Researcher: The target is a tetratricopeptide repeat protein from Pseudomonadota.

Target sequence: MDLLDFEAQGLYFEQQEVAGVKELLAQASESYADGAAELPLLQAYFKAPESLNVLVALNRFYYYQHRLDEALEATMKALAVIRPMLDFPDDWRLLSLTHIETTPSGLLTQVRLYLFTLKAIGFLYMRLNQLELSQEIFEKLVALDEKNRIGAQALLDLVLHCQAEIEQDVAKRGMA

Starting nanobody, numbered sequentially along the chain: EVQLVESGGGLVQAGGSLRLSCVASGIGSNSDYMAWYRQPPGNERDWVATILDDRLFYADSVKGRFTVSRDNAKNTLYLQMNSLEPEDTATYYCWDIEFDIWGQGTLVTVSS

Co-folded model of the target and the binder:
């Protein structure tokens, strides 16, 4: 249930935290379920709006609360934080295999952080019933991830099945 | 570590009914994003149905005969299969889309 669980994916990064942020994140983690976590999370965000740890915690909180638009916004901010660590275009639609293949081997963890974060955005679009945007993201990930290490192929196939049924239902109504 | 276990498969006569269950266990196993797939003997795995929150999608071959439902209190996804045909013979799998986890499958055999 944690879309940005980088540690579970073996993806670790070091980021120096602004003073007080660690304590606010710890305070929030004690109260996620009852919604009381939002205030300390927002306090952490105001102190460190580009902290990946803060953005991951916001994503987790909003996702748990079924606040999918807010979870999406936190996830898009996380993508924007990761992108400058790489020589990637602003628009993920312009990302190509060349960008991946020319990335120095010391930055491959950052590439994987980026791709997993983009996958989470695609999944959130699917949950938000924006299947066309979801499909576009998963198509991009499949094209960039030849060995399916990110795991986007099954999600793409599913979205395509769902869209094909919607299109068939529309066609049947148009013929009646 | 979410685990999915399908059950309810068996031998049934054409025209009969079965209800399959997919029980999710483990921490975080309360996803509303699930699908049913089936693998006929000697063939590739085929999509059957999907639940995305409150939205239901069905393959043309099962529309009107199969129904997906979910009991959140039991963490169980159901597939009610009616008017079964020999072509429905397959191993049926459930898939948790959010965690990308598949069950081990349950065999359904529909005889003439």
């Amino acid at each position: 249930m944690d879309l940005l669980d980088f540690e579970a994916q073996g993806l670790y990064f070091e980021q120096q935290e602004v003073a007080g942020v660690k304590e606010l994140l710890a305070q929030a983690s004690e109260s996620y379920a009852d919604g009381a976590a939002e205030l300390p999370l927002l306090q952490a965000y105001f102190k460190a709006p580009e902290s990946l740890n803060v953005l991951v915690a916001l994503n987790r909180f909003y996702y748990y609360q079924h606040r999918l638009d807010e979870a999406l916004e936190a996830t898009m901010k996380a993508l924007a934080v990761i992108r400058p660590m790489l020589d990637f275009p602003d628009d993920w639609r312009l990302l190509s295999l060349t960008h991946i293949e020319t990335t120095p081997s010391g930055l491959l963890t950052q590439v994987r952080l980026y791709l997993f974060t983009l996958k989470a955005i695609g999944f959130l679009y699917m949950r938000l019933n924006q299947l066309e945007l979801s499909q576009e993201i998963f198509e991009k990930l499949v094209a960039l991830d030849e060995k399916n290490r990110i795991g986007a192929q099954a999600l793409l196939d599913l979205v395509l099945h769902c869209q094909a049924e919607i299109e068939q239902d529309v066609a049947k109504r148009g013929m009646a | 570590e979410v685990q999915l276990v399908e059950s309810g498969g068996g031998l049934v006569q054409a025209g009969g009914s079965l209800r399959l269950s997919c029980v999710a266990s483990g921490i975080g196993s309360n996803s509303d994003y699930m699908a049913w797939y089936r693998q006929p003997p000697g063939n590739e795995r085929d999509w059957v149905a999907t639940i995305l929150d409150d939205r239901l999608f069905y393959a043309d071959s099962v529309k009107g005969r199969f129904t997906v439902s979910r009991d959140n209190a039991k963490n169980t996804l159901y597939l009610q299969m009616n008017s079964l045909e020999p072509e429905d013979t397959a191993t049926y799998y459930c898939w948790d889309i959010e965690f990308d986890i598949w069950g081990q499958g349950t065999l359904v055999t529909v005889s003439s």

Modeller: All structures and binding changes here come from computational prediction, not measurement.

Researcher: What happens when the binder takes Gly28Arg and Arg55Asp?

Modeller: Predicted affinity decreases sharply. In the parent sequence, Gly28 in CDR1 only grazes target Met1, while Arg55 in CDR2 hydrogen-bonds to target Asn129 and the Met126 backbone. A short acid probably cannot replace that long donor, but the mutant has no reliable pose, and either edit could be responsible.

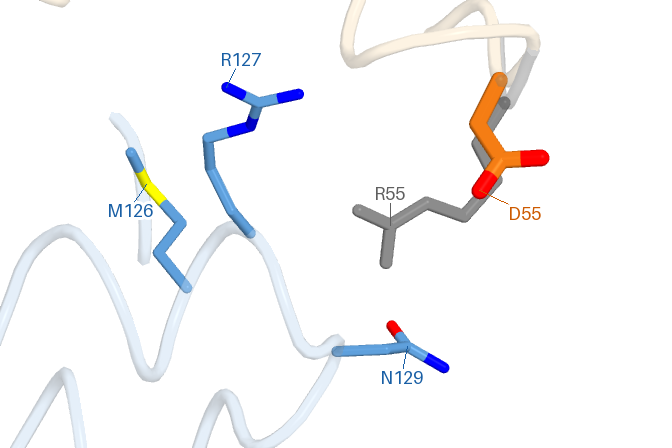
Arg55Asp near target Met126, Arg127 and Asn129, with the old side chain gray, the new one orange and target residues blue. These views use one predicted model apiece and draw its polar contacts as dashes; a bond that most other predictions lack is treated as absent in the text.

Researcher: What about Asp32Asn in CDR1?

Modeller: It comes out ahead in the prediction and becomes the parent sequence. The edit removes a negative charge, but neither side chain touches the target steadily, and binder Arg55 loses its bond to the target Met126 backbone. The contacts do not explain the gain.

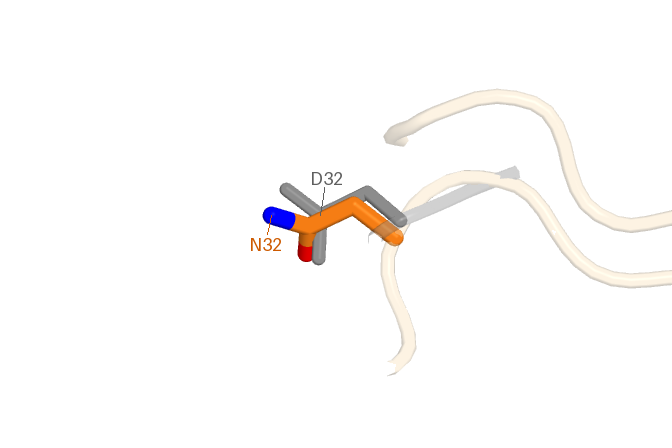
Asp32Asn, with no target residue close enough to draw.

Researcher: And Ile97Val with Phe99Glu, in CDR3?

Modeller: Predicted affinity is about the same, so the parent sequence stays. The smaller valine keeps contact with target Leu158 but loses Phe123, and glutamate only brushes target Met1, where phenylalanine rests. That lost packing seems to matter little here.

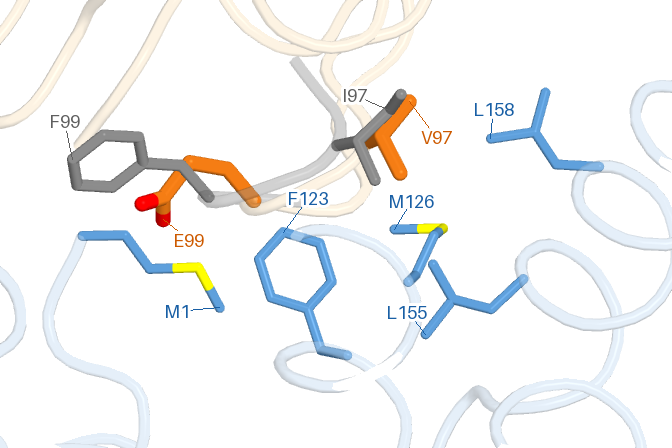
Ile97Val and Phe99Glu near target Met1, Phe123 and Leu158.

Researcher: How do Glu98Asp and Phe99Asn fare?

Modeller: This mutant is predicted to bind more weakly. Asp98 retains the hydrogen bond to target Tyr63 and the salt bridge to Arg127, but loses glutamate's packing against target Met1, Tyr63 and Phe123. Binder Asn99 still meets Met1. Glutamate's extra methylene may be useful, although the edits are not separated.

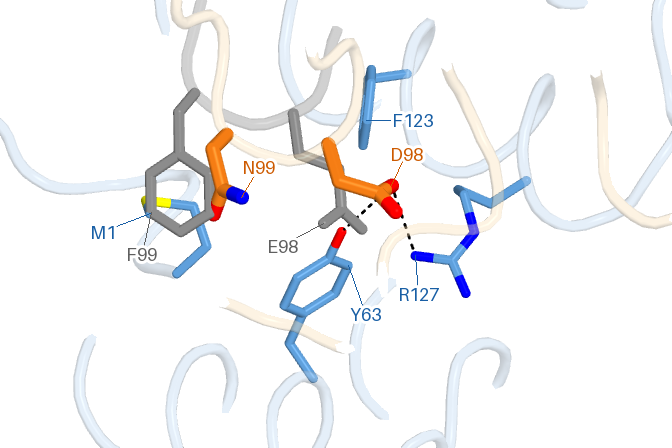
Glu98Asp and Phe99Asn near target Met1, Tyr63, Phe123 and Arg127.

Researcher: What does Tyr33Phe do in CDR1?

Modeller: Predicted affinity increases, and the edit is kept. Removing the hydroxyl costs a hydrogen bond to target Arg127, but the ring now lies against Met126 as well as Arg127. Binder Arg55 also regains its bond to the Met126 backbone. Nonpolar packing may be worth more here than the hydroxyl's bond.

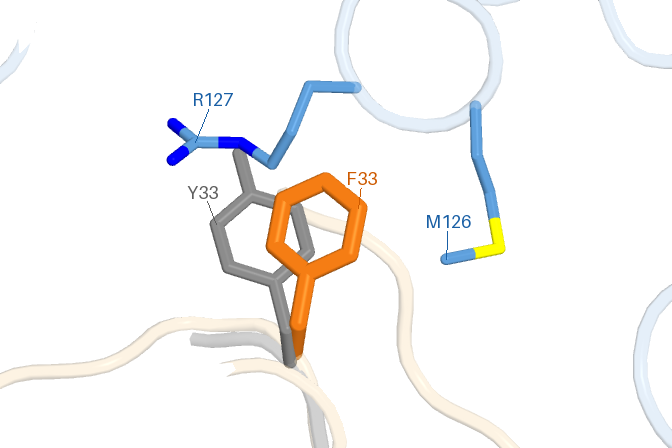
Tyr33Phe beside target Met126 and Arg127.

Researcher: Suppose Phe33Tyr comes with Phe57Met.

Modeller: The pair comes out far behind in the prediction. Tyr33 bonds to target Arg127 again. In CDR2, Phe57 covers target Cys162, Glu165 and Ile166, whereas methionine trades Ile166 for His161, and the pose shifts. Undoing the previous gain probably contributes, and a flexible chain may fit this helix less well than a ring.

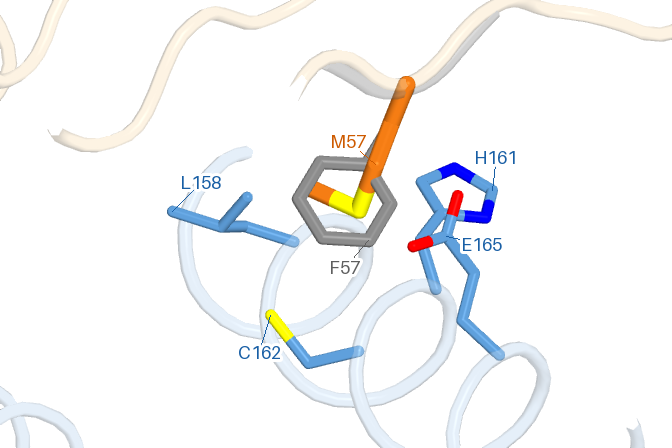
Phe57Met near target His161, Cys162 and Glu165, with the old binder laid onto the new pose.

Researcher: And Asp53Ile with Arg55Trp, both in CDR2?

Modeller: Binding is predicted to be much weaker. The edits remove Asp53's salt bridge to target Arg127 and the arginine that bonds to target Met126 and Asn129. Hydrophobic replacements plausibly suit these polar partners poorly, but there is no dependable pose to confirm it.

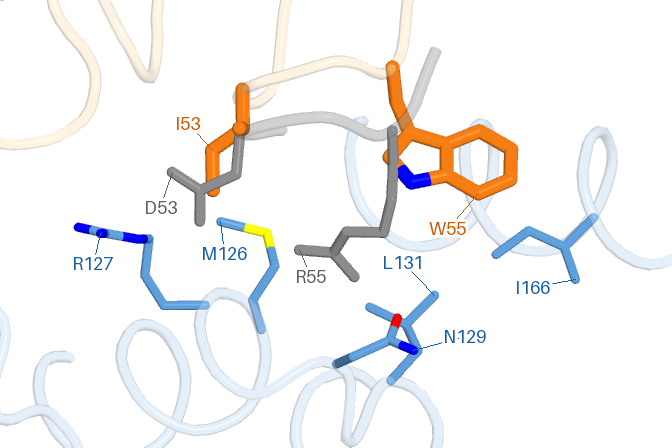
Asp53Ile and Arg55Trp near target Met126, Arg127 and Asn129.

Researcher: What about Phe33Leu and Phe57Ile?

Modeller: Predicted affinity decreases steeply. The binder shifts, with Leu33 meeting target Phe123 and Leu158 instead of Met126 and Arg127. Like methionine, Ile57 reaches target His161 and loses Ile166. This again suggests a role for the ring at 57, though Leu33 may share the blame.

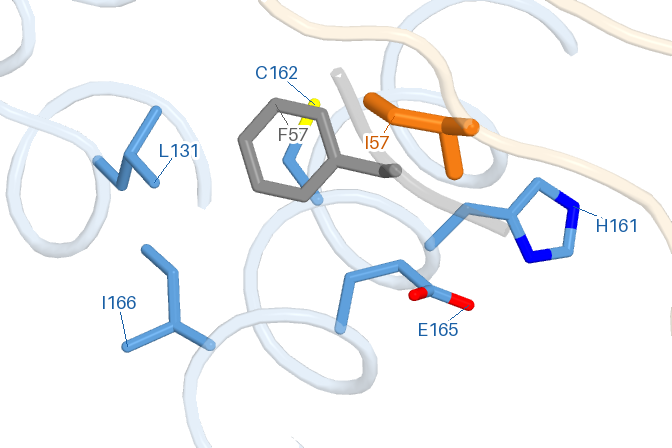
Phe57Ile near target His161, Cys162, Glu165 and Ile166.

Researcher: How does Phe33Arg with Phe99Tyr compare?

Modeller: It comes out about level in the prediction and is not kept. Arg33 loses target Met126 and lies against Arg127, bringing like charges together. Tyr99 adds a hydrogen bond to the target Met1 backbone, and binder Leu52 picks up Met126. These gains might offset a cost at 33.

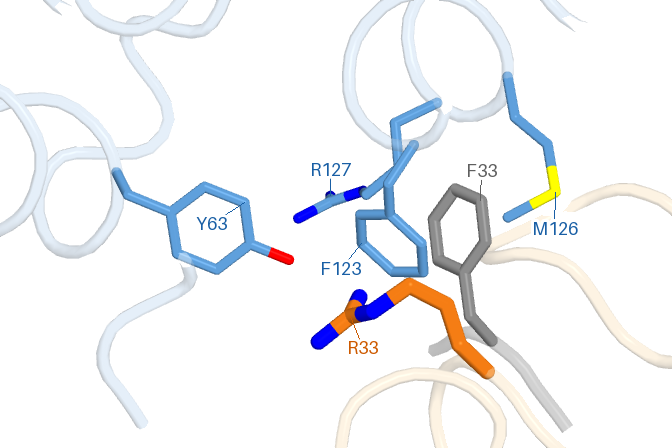
Phe33Arg near target Tyr63, Phe123, Met126 and Arg127.

Researcher: And Ala35Trp with Asp53Tyr?

Modeller: This mutant falls far behind in the prediction, with no trustworthy pose. Ala35 in CDR1 just reaches target Leu158, so tryptophan may be too bulky there. Tyrosine also cannot replace Asp53's salt bridge to target Arg127. Either could account for the loss.

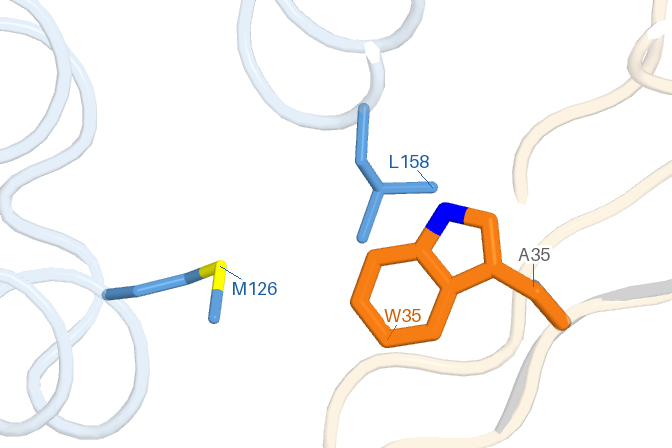
Ala35Trp near target Met126 and Leu158, with the mutant laid onto the earlier design's pose.

Researcher: What do Asp53Asn and Ile97Val give?

Modeller: The mutant is predicted to bind more tightly, and both edits enter the parent sequence. Asn53 exchanges the salt bridge for hydrogen bonds to target Asn129 and to Arg127's side chain and backbone, while binder Arg55 loses its bonds in that area. Val97 keeps contact with target Leu158. An amide both donates and accepts hydrogen bonds, which may suit this helix end, but its effect is not isolated.

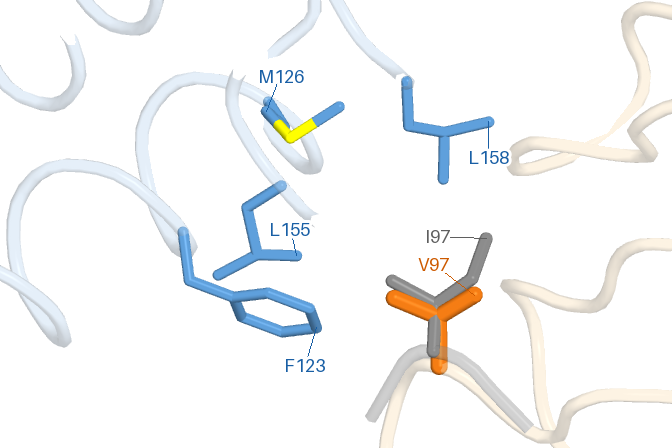
Ile97Val near target Phe123, Met126, Leu155 and Leu158.

Researcher: What about Ser31Ile with Phe33Ile?

Modeller: Predicted affinity increases, and both are carried forward. Position 31 has no stable target contact before or after. Ile33 keeps target Phe123, Met126 and Arg127 but gives up Leu158. Binder Asn32 gains a hydrogen bond to target Arg127, and binder Asn53 gains one to the Met126 backbone. A smaller residue at 33 may let its neighbours settle closer, though Ile31 could contribute.

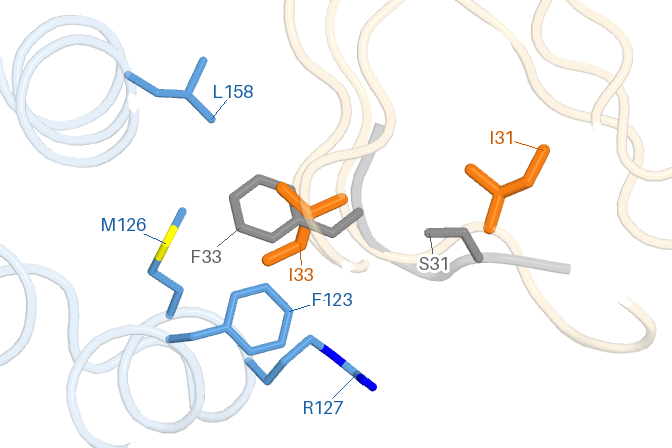
Ser31Ile and Phe33Ile with target Phe123, Met126, Arg127 and Leu158.

Researcher: And Phe57Met with Val97Ile?

Modeller: They come out far behind in the prediction. Met57 again loses target Ile166, while Ile97 adds target Leu158 to its Phe123 contact. The pose moves, and binder Asn32 lets go of target Arg127. Since earlier parent sequences accommodate Ile97, losing the ring is the likelier cause.

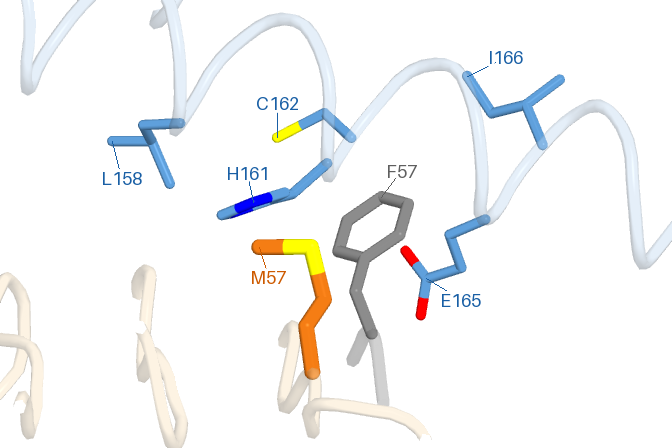
Phe57Met near target Cys162, Glu165 and Ile166.

Researcher: How do Asn32Asp and Thr50Ala fare?

Modeller: Predicted affinity hardly changes, and neither is adopted. Asp32 replaces the hydrogen bond to target Arg127 with a salt bridge. Alanine in CDR2 only skims target Leu158 and Cys162, which threonine packs against, but binder Trp47 and Leu52 take up those contacts, perhaps compensating.

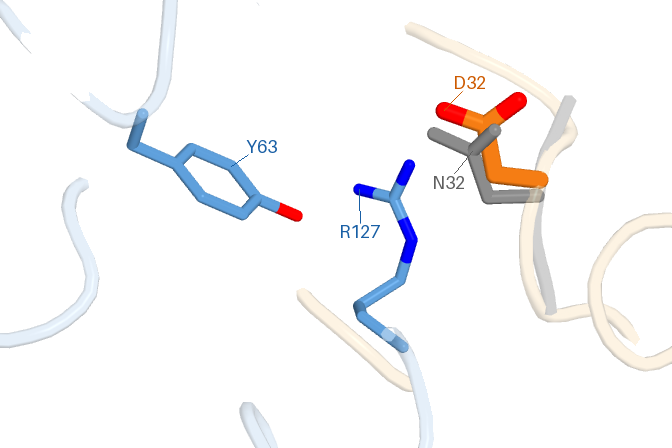
Asn32Asp near target Tyr63 and Arg127.

Researcher: What does Leu56Val do?

Modeller: The prediction is essentially a tie, so the parent sequence stands. This CDR2 leucine scarcely reaches target Glu165, and valine makes no lasting contact, consistent with a peripheral position.

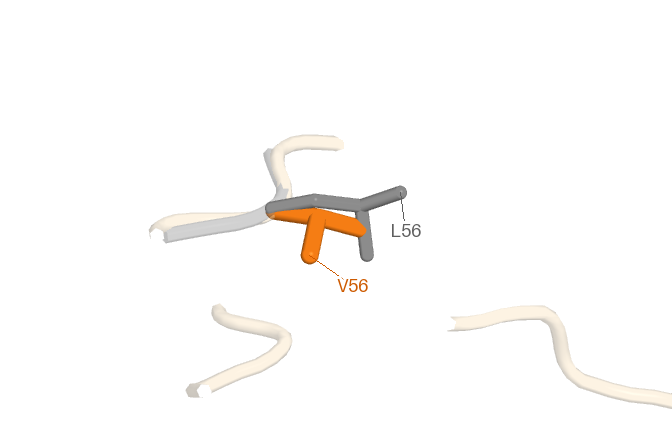
Leu56Val, with no target residue near enough to draw.

Researcher: And Ile33Arg alone?

Modeller: It is predicted to bind far more weakly. Arginine loses the packing against target Phe123 and Met126 and puts a positive charge beside Arg127, which also loses contact with binder Asn32. Repulsion and poorer packing are plausible causes. The earlier tie with Arg33 involves a different parent sequence and an accompanying Tyr99, so the cost appears to depend on context.

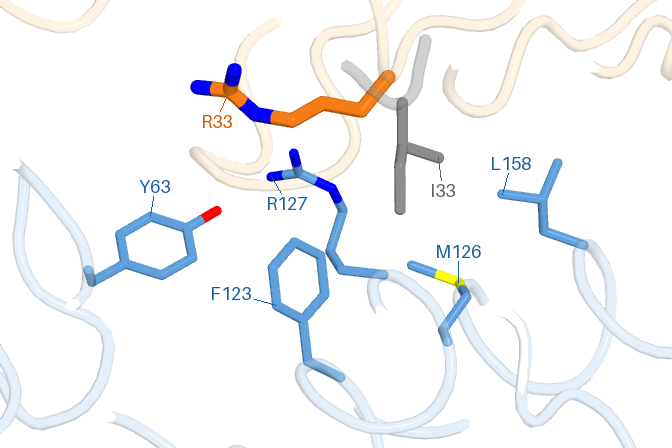
Ile33Arg near target Phe123, Met126 and Arg127.

Researcher: What if Ile33Arg is paired with Asn53Ala?

Modeller: Predicted affinity decreases greatly, and the binder cannot be placed with confidence. Beyond the cost of Arg33, alanine lacks the amide that links Asn53 to target Met126, Arg127 and Asn129. Its own share is unclear, since the arginine alone gives a large loss.

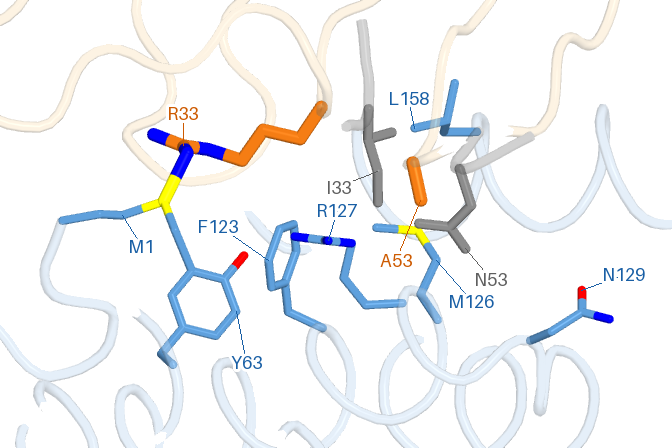
Ile33Arg and Asn53Ala near target Phe123, Met126, Arg127 and Asn129.

Researcher: How about Asn32Phe with Leu52Tyr?

Modeller: The mutant comes out far behind in the prediction. Phe32 touches target Arg127 without the hydrogen bond. Tyr52 keeps leucine's contact with target Leu131 and adds bonds to Asn129 and the Met126 backbone, but binder Asn53 loses bonds to target Met126 and Arg127. The larger rings seem to disrupt a better arrangement than they create.

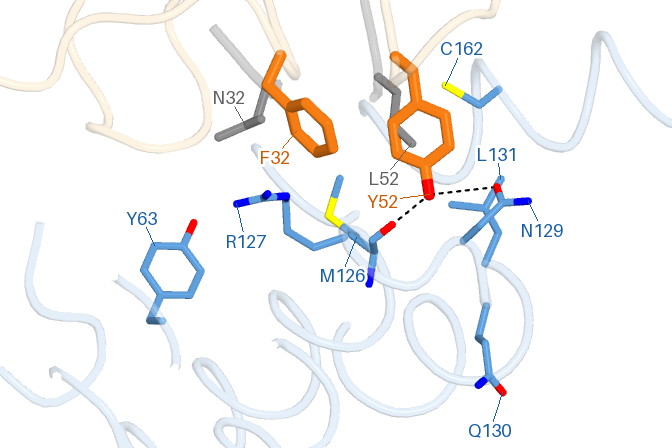
Asn32Phe and Leu52Tyr near target Met126, Arg127, Asn129 and Leu131.

Researcher: Which design is best overall?

Modeller: The one carrying Ser31Ile, Asp32Asn, Tyr33Ile, Asp53Asn and Ile97Val. It is predicted to bind far more tightly than the start, with a confidently modelled interface.

Final sequence: EVQLVESGGGLVQAGGSLRLSCVASGIGSNINIMAWYRQPPGNERDWVATILNDRLFYADSVKGRFTVSRDNAKNTLYLQMNSLEPEDTATYYCWDVEFDIWGQGTLVTVSS

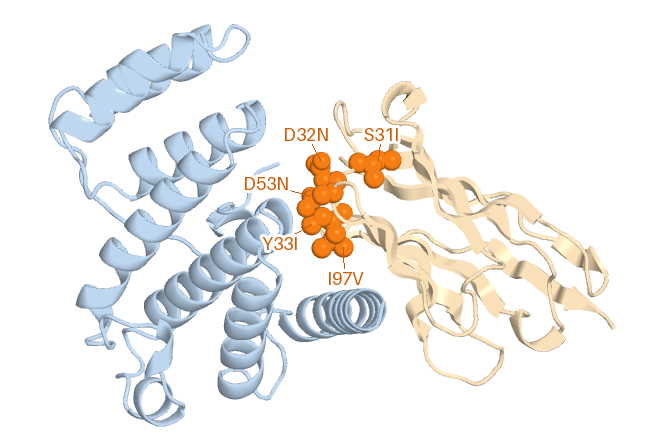
The final complex, with the target pale blue, the binder pale orange and side chains that differ from the start as orange spheres.

Researcher: What does this target want from a binder?

Modeller: The predictions favor a nonpolar residue at binder position 33, isoleucine in the best design, against target Phe123, Met126 and Arg127. Beside it they favor small polar residues: Asn53 bonding around target Arg127 and Asn129, and asparagine at 32, where aspartate is tolerated alongside Thr50Ala.

They also favor keeping binder Phe57 against target Cys162, Glu165 and Ile166, and binder Glu98 against target Tyr63 and Phe123, although that evidence comes from paired edits. Binder Trp95 covers target Ala154, Leu155 and Leu158, while binder Lys63 and the Tyr58 backbone engage target Glu165, but no edit tests these. Positions 56, 97 and 99 appear more forgiving.

The predictions argue against swapping Ile33 for arginine and, from paired edits, against losing the ring at 57, placing hydrophobic residues at 53, or crowding 32, 35 and 52 with aromatic side chains.